The target is the polyhydroxyalkanoic acid system protein from the Bacteroidota/Chlorobiota group.

Target sequence: MRIELTHDLEKEKGTACAEKIFKQLSDEYKDEFSDLEQETNGNIINFSFKIRGMHVKGNITVNNKNVVIDSKLPFAARMFQGMIETKIKENAEKMISECK

Starting minibinder sequence: DEEDERELREFEEAMEKVLEFIKRRKEEGEEVEEEEVEEYLAVLSLLAIIFFSGSKNPEVREIAFRQLEELEEIIRKLL

Predicted starting complex, target first:
Amino acid sequence: MRIELTHDLEKEKGTACAEKIFKQLSDEYKDEFSDLEQETNGNIINFSFKIRGMHVKGNITVNNKNVVIDSKLPFAARMFQGMIETKIKENAEKMISECK
Amino acid sequence: DEEDERELREFEEAMEKVLEFIKRRKEEGEEVEEEEVEEYLAVLSLLAIIFFSGSKNPEVREIAFRQLEELEEIIRKLL
Repeated sequence: MRIELTHDLEKEKGTACAEKIFKQLSDEYKDEFSDLEQETNGNIINFSFKIRGMHVKGNITVNNKNVVIDSKLPFAARMFQGMIETKIKENAEKMISECK
Repeated sequence: DEEDERELREFEEAMEKVLEFIKRRKEEGEEVEEEEVEEYLAVLSLLAIIFFSGSKNPEVREIAFRQLEELEEIIRKLL
């Protein structure tokens, strides 16, 4: 699954924004996740976690004009892939717009 | 909030799709394995997080996960 969205932030500010959002979500939903890992290398945020025993793994690449989210989801998620992509894009755009 | 209500309805539609899919398989005489059910529930849990990650109202999250618990009970009775 690959999602691309646009943003107006510089790469460095965009990366800091993405890290902040990820931390907020992980704290808010900590009872739903296990084995949460995040590693930021420059403008790439690598992540992995479990939810109800399902492994999710991926990365977020923050460029000067866009953000690319690439994630490997289990086969069962294909039933909702379009919905997942739409909602991630909508919510990420909203959260990034609130960054300063 | 109207946005939260719309997202709850969309999440309910996703849960209904899973339930309808399982019901159809049971009606056709197919065996639905517990591992497969767990994968659908895991995907729905992920959807709930994705749907409500932007919400400023924590009660919406609680409603969504309570609804998912109710769905899990319904599905397990069908197995």

All structures and effects on binding described here were predicted by computer, and none was measured.

## Trial 1: A42V, L46Y, I49M, R61L

Together, these substitutions left predicted binding essentially unchanged, so the starting design remained the current lead. In the binder's second helix, V42 reached target I51 and R52 as well as M54. Y46 kept target F49, traded M54 for I51 and L73, and hydrogen-bonded to S71. M49 stayed against target Y29 and F33, while L61, in the third helix, lost the arginine's hydrogen bond to the target E28 backbone. Gains and losses may have cancelled.

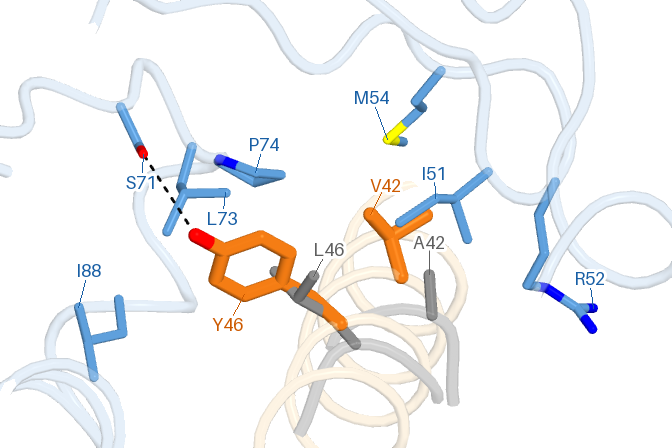
L46Y and A42V near target I51, R52, M54, S71 and L73, with old side chains in gray, new ones in orange and target residues in blue. These views use one predicted model apiece and draw its polar contacts as dashes; a bond that most other predictions lack is treated as absent in the text.

## Trial 2: I22F, S53A

Predicted binding improved with this pair, and the variant became the current lead. Position 22, in the first helix, made no steady target contact before or after. Loop residue 53 rested on target L25 in both forms, and alanine may suit that nonpolar neighbour better than serine. Elsewhere, binder K17 gained target M79, and binder E39 gained P74 and a hydrogen bond to the A76 backbone. Neither substitution could be credited alone.

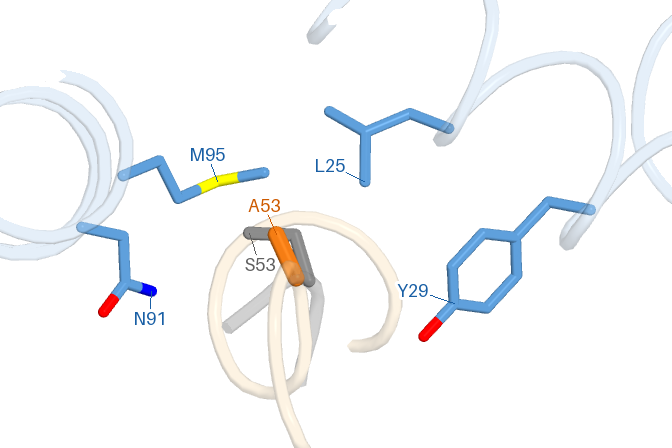
S53A with target L25, Y29, N91 and M95.

## Trial 3: R6K, L41A, L44M, L47H

This set sharply reduced predicted binding. L47, in the second helix, had lain against F80, M83 and I84, a hydrophobic face of a target helix. Histidine kept those neighbours but brought polar nitrogens among them, a plausible cost. A41 was too short to maintain the packing on target R52, while M44 still met target F80. K6 no longer placed a positive charge close to target K87, but any benefit was outweighed.

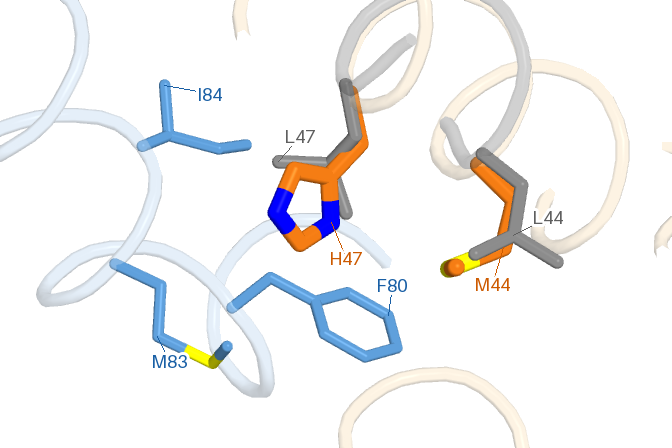
L47H and L44M beside target F80, M83 and I84.

## Trial 4: K17V, F21M, E39Y, F52I

The variant carrying these substitutions showed reduced predicted binding. In the first helix, V17 and M21 both lost target M79, although V17 still touched F80. Y39 added packing on target M54 but gave up the glutamate's hydrogen bonds to the F75 and A76 backbone. I52 kept a backbone hydrogen bond to target Y29 and also packed against it. Uncovering the nonpolar M79 side chain may have contributed to the decline.

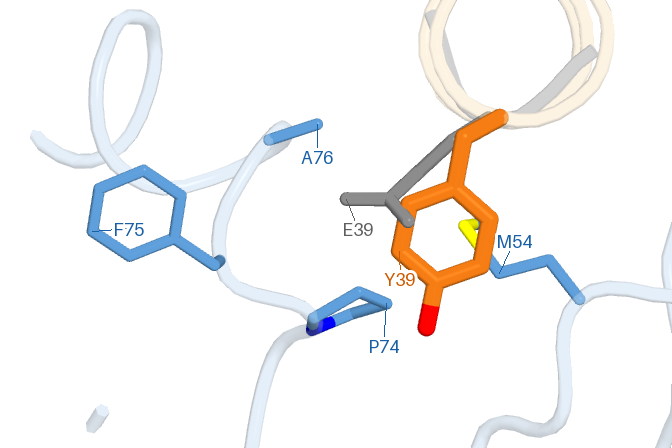
E39Y with target M54, P74, F75 and A76.

## Trial 5: V43W, L46V, F51V, F52V

These second-helix substitutions reduced predicted binding. V43 had sat among target M54, A76, A77 and F80. Tryptophan lost A76 and spread to L73, P74 and I84, while binder A14 and K17 came away from target F80, suggesting that the large ring disturbed the fit. V46 exchanged target M54 for I51. V51 only grazed target K87, losing M83 and a backbone hydrogen bond to N91, and V52 packed on target Y29 without its former hydrogen bond.

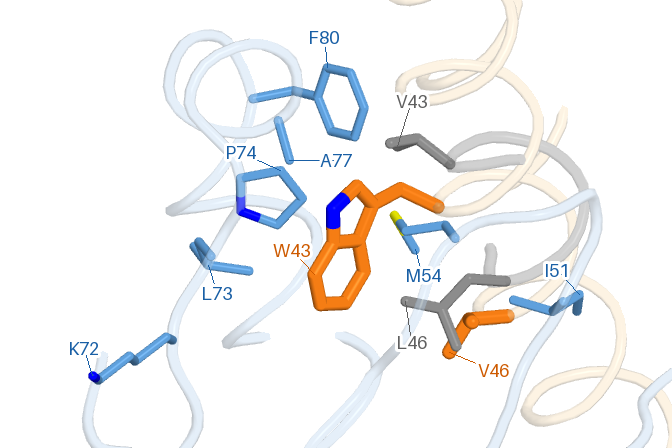
V43W and L46V among target I51, M54, L73, P74, A77 and F80.

## Trial 6: S45Y, L47K

A large reduction in predicted binding followed this pair. Y45 left target I51 to pack against and hydrogen-bond with R52. K47 retained target F80 but lost M83 and I84, and the salt bridge from binder E10 to target K87 disappeared. Lysine's charge is costly to bury and would find no partner on this hydrophobic face, making it a likely contributor, though the tyrosine could have shared the blame.

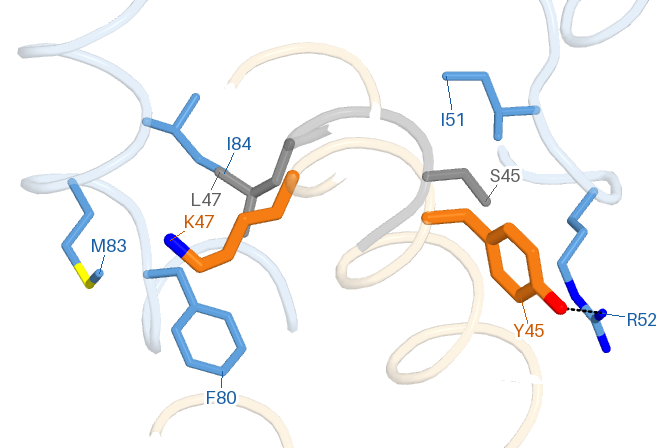
L47K and S45Y with target I51, R52, F80, M83 and I84.

## Trial 7: F21W, L47N

With these substitutions, predicted binding was reduced. W21 packed on target M79 as the phenylalanine had. The small, polar N47 touched only target I84, giving up F80 and M83. Histidine, lysine and asparagine at position 47 had now each accompanied a decline. None was tested alone, but the pattern suggested that this site needed a nonpolar side chain.

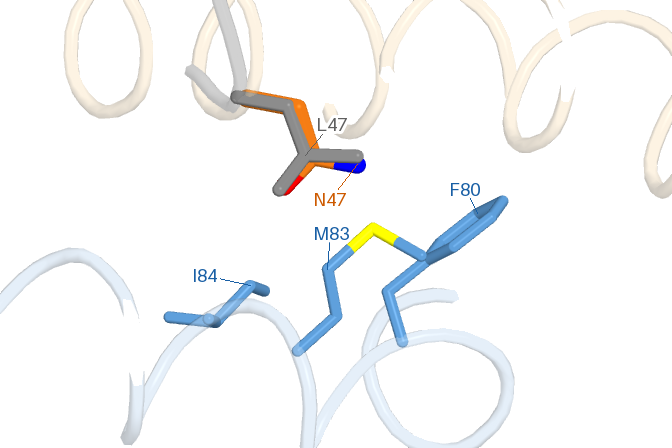
L47N facing target F80, M83 and I84.

## Trial 8: A14K, L41E, I49M, F65Y

Predicted binding was greatly reduced for this combination. K14 brought a positive charge to the alanine's place beside target F80 and M83. E41 hardly reached target R52 despite their opposite charges, and binder E38 lost its salt bridge to that arginine. M49 kept target Y29, adding a backbone hydrogen bond, but swapped F33 for I51. Y65 held target E32 and lost Y29. Since I49M had been tolerated in trial 1, positions 14 and 41 were plausible suspects.

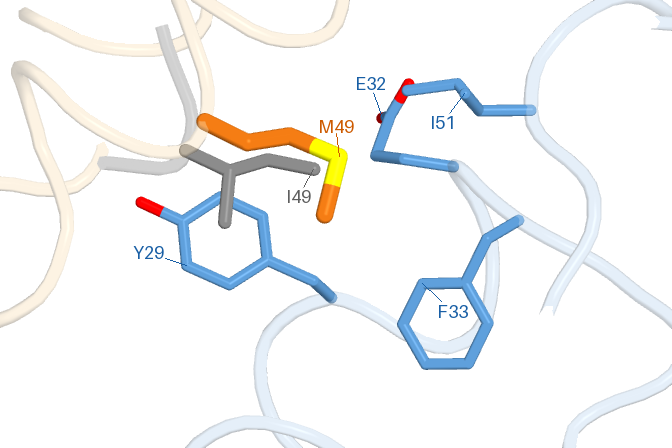
I49M with target Y29, E32, F33 and I51.

## Trial 9: V18N, E38D

The pair made no appreciable difference to predicted binding, and the current lead was kept. N18 still contacted target F80, so that aromatic ring could apparently accept a polar neighbour at this first-helix position. The shorter D38 lost the salt bridge to target R52. Binder L41 also left R52, while binder S45 came into contact with it. The salt bridge from position 38 therefore seemed dispensable here.

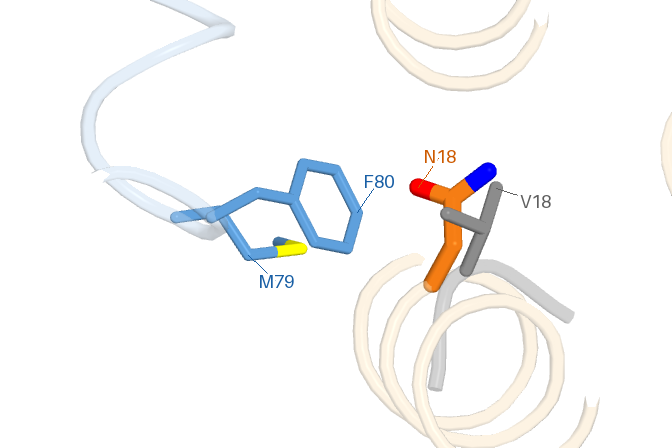
V18N next to target M79 and F80.

## Trial 10: E39D, R61K

These conservative substitutions left predicted binding about the same, and neither was carried forward. D39 lost the hydrogen bonds to the target F75 and A76 backbone and only brushed M54 and A76. K61 preserved the packing on target Y29 and the hydrogen bond to the E28 backbone, but not the salt bridge to E28. These lost interactions appeared to be worth little, perhaps because water competes well for such polar groups.

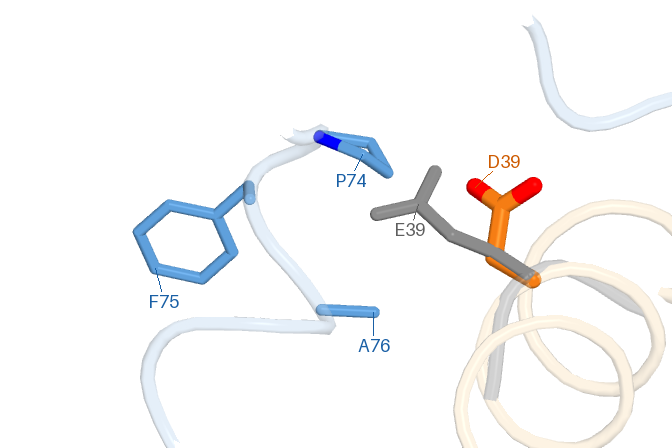
E39D near target P74, F75 and A76.

## Trial 11: F51I, F65Y

Here predicted binding improved, and both substitutions entered the current lead. Binder I51 gave up target M83 but kept the packing on K87 and the backbone hydrogen bond to N91, which the valine variant in trial 5 had largely lost. Y65 contacted target Y29 and E32, as F65 had. Elsewhere, binder L46 gained target F49, I50 took over target I84 from L47, and R6 and E7 moved away from like charges on the target. A subtle reseating may have helped, but the contacts did not single out either substitution.

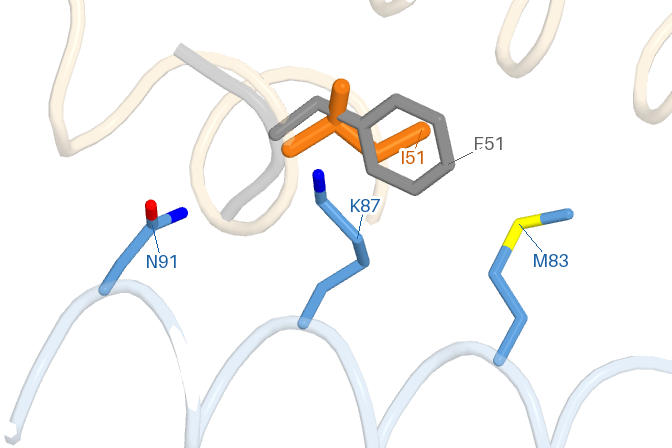
F51I with target M83, K87 and N91.

## Trial 12: E38F, E72K

Predicted binding fell steeply with this pair. Binder E38 in the second helix and E72 in the third had both formed salt bridges with R52, in a target loop. F38 made no steady target contact, and K72 put a positive charge near the arginine. Because the bridge from position 38 had been expendable in trial 9, the charge reversal at 72, or the loss of both acidic partners together, was the likelier cause.

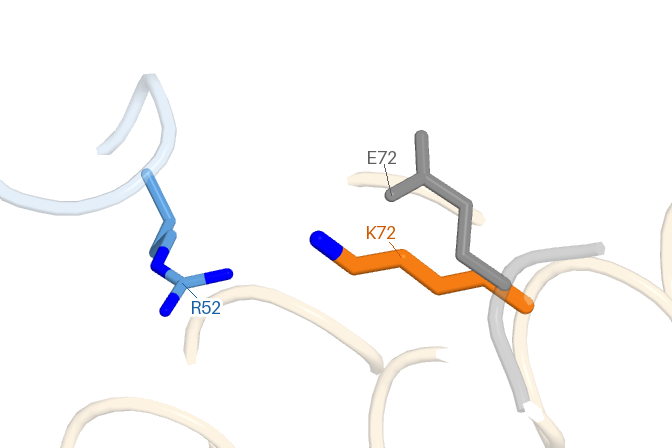
E72K beside target R52.

## Trial 13: I49W, R61Y

Introducing these aromatic residues reduced predicted binding. W49 extended from target Y29 to L25 and F33. Y61 packed on target Y29 and E32 but lost E28, a loss that had been tolerated in trial 1. Farther along the interface, backbone hydrogen bonds from binder I51 to target N91 and binder G54 to target K94 disappeared. The extra bulk around target Y29 may have displaced the end of the binder's second helix and the following loop.

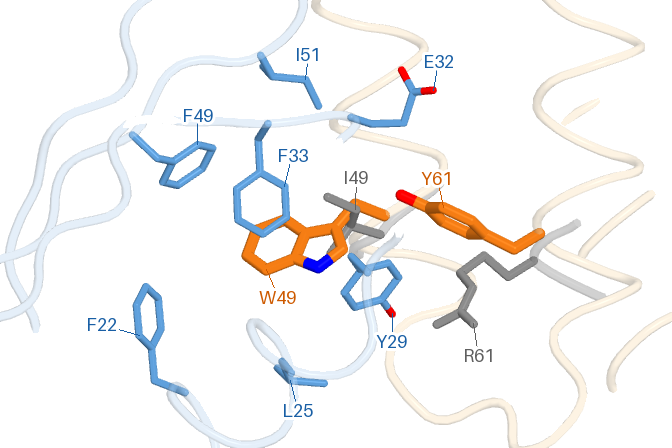
I49W and R61Y among target L25, Y29, E32, F33 and F49.

## Trial 14: V18L, L46K

This variant's predicted binding was drastically reduced. Its placement on the target was too uncertain for new contacts to be read. In the current lead, V18 had touched target F80, and L46 had packed on F49 and M54 in the target's strands. Leucine at 18 was a mild chemical change, whereas lysine at 46 would bring a charge onto a nonpolar surface. That made L46K the more probable cause, although it was not isolated.

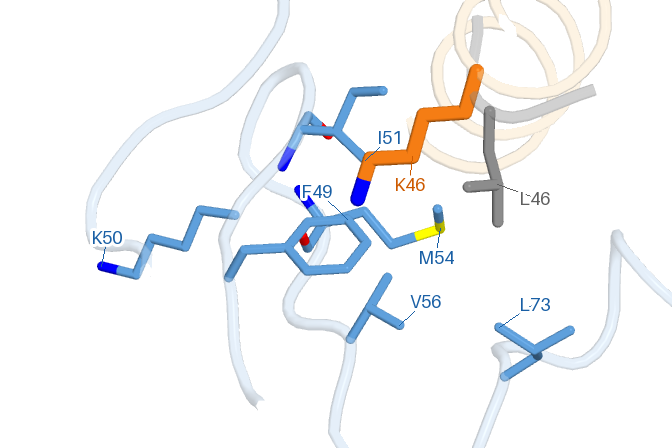
L46K, with the variant laid onto the earlier design's pose, near target F49, I51, M54, V56 and L73.

## Trial 15: A14E, L41I

Predicted binding was effectively unchanged by these substitutions, so the current lead stood. E14 packed on target F80 and added M83, showing that position 14 could accommodate a long side chain, even a charged one. I41 preserved the packing on target R52 that alanine and glutamate had mostly lost, consistent with a branched hydrocarbon lying against the nonpolar stem of the arginine.

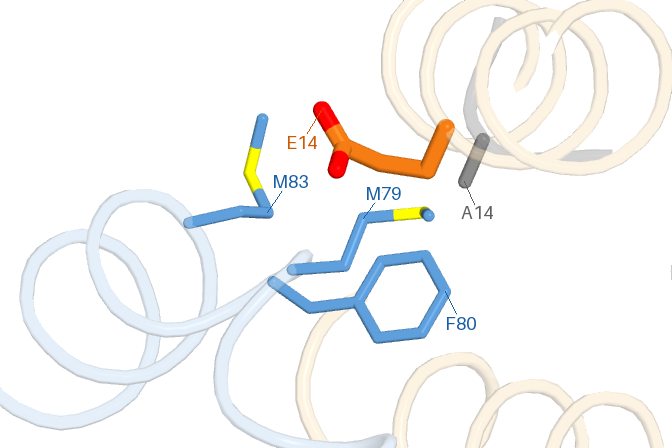
A14E with target M79, F80 and M83.

## Trial 16: S45L, G54A, R61I, K77A

This combination improved predicted binding and became the current lead. L45 lost target R52 but offered target I51 a hydrophobic partner in place of serine. In the loop, A54 exchanged the glycine's backbone hydrogen bond to target K94 for packing on N91 and M95. I61 kept target Y29 and let go of E28, while position 77 made no steady target contact in either form. Better nonpolar packing was a reasonable explanation, though the individual contributions remained unknown.

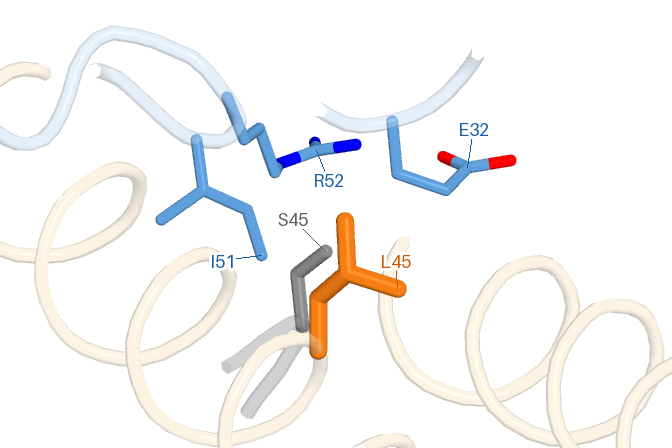
S45L with target E32, I51 and R52.

## The final design

The trial 16 variant was the best overall, with a confidently modelled interface and predicted binding greatly improved over the start. It carried I22F, S45L, F51I, S53A, G54A, R61I, F65Y and K77A.

Final sequence: DEEDERELREFEEAMEKVLEFFKRRKEEGEEVEEEEVEEYLAVLLLLAIIIFAASKNPEVIEIAYRQLEELEEIIRALL

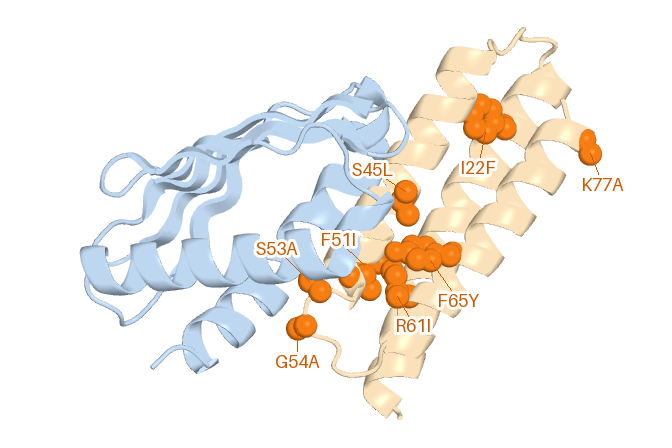
The whole final complex, with the target in pale blue, the binder in pale orange and side chains that differ from the start as orange spheres.

## What the predictions favor

Every trial combined substitutions, so these preferences are inferences. The predictions favor a largely hydrophobic second helix with medium-sized side chains. Binder V43 and L47 cover the patch around target F80, L45 and L46 meet the target's strands, I49 lies on target Y29 and F33, and I50 and I51 sit against target K87. Leucine or isoleucine at 41 suits target R52.

Around this core, they favor alanines at loop positions 53 and 54, against target L25 and M95, and first-helix cover for target M79 from K17 and F21. Binder I61 packs on target Y29, and Y65 hydrogen-bonds to target E32. Acidic residues complement the target's positive charges, with E7 and E10 pairing with K87, and E72 and E38 with R52. Positions 14, 18, 38, 39 and 61 each tolerated some change.

The predictions argue against polar or charged residues at 47, lysine at 46, and replacing the acidic partners of target R52 with an arrangement that repels it. They also caution against tryptophan at 43 or 49, where reaching more of the target accompanied weaker predicted binding.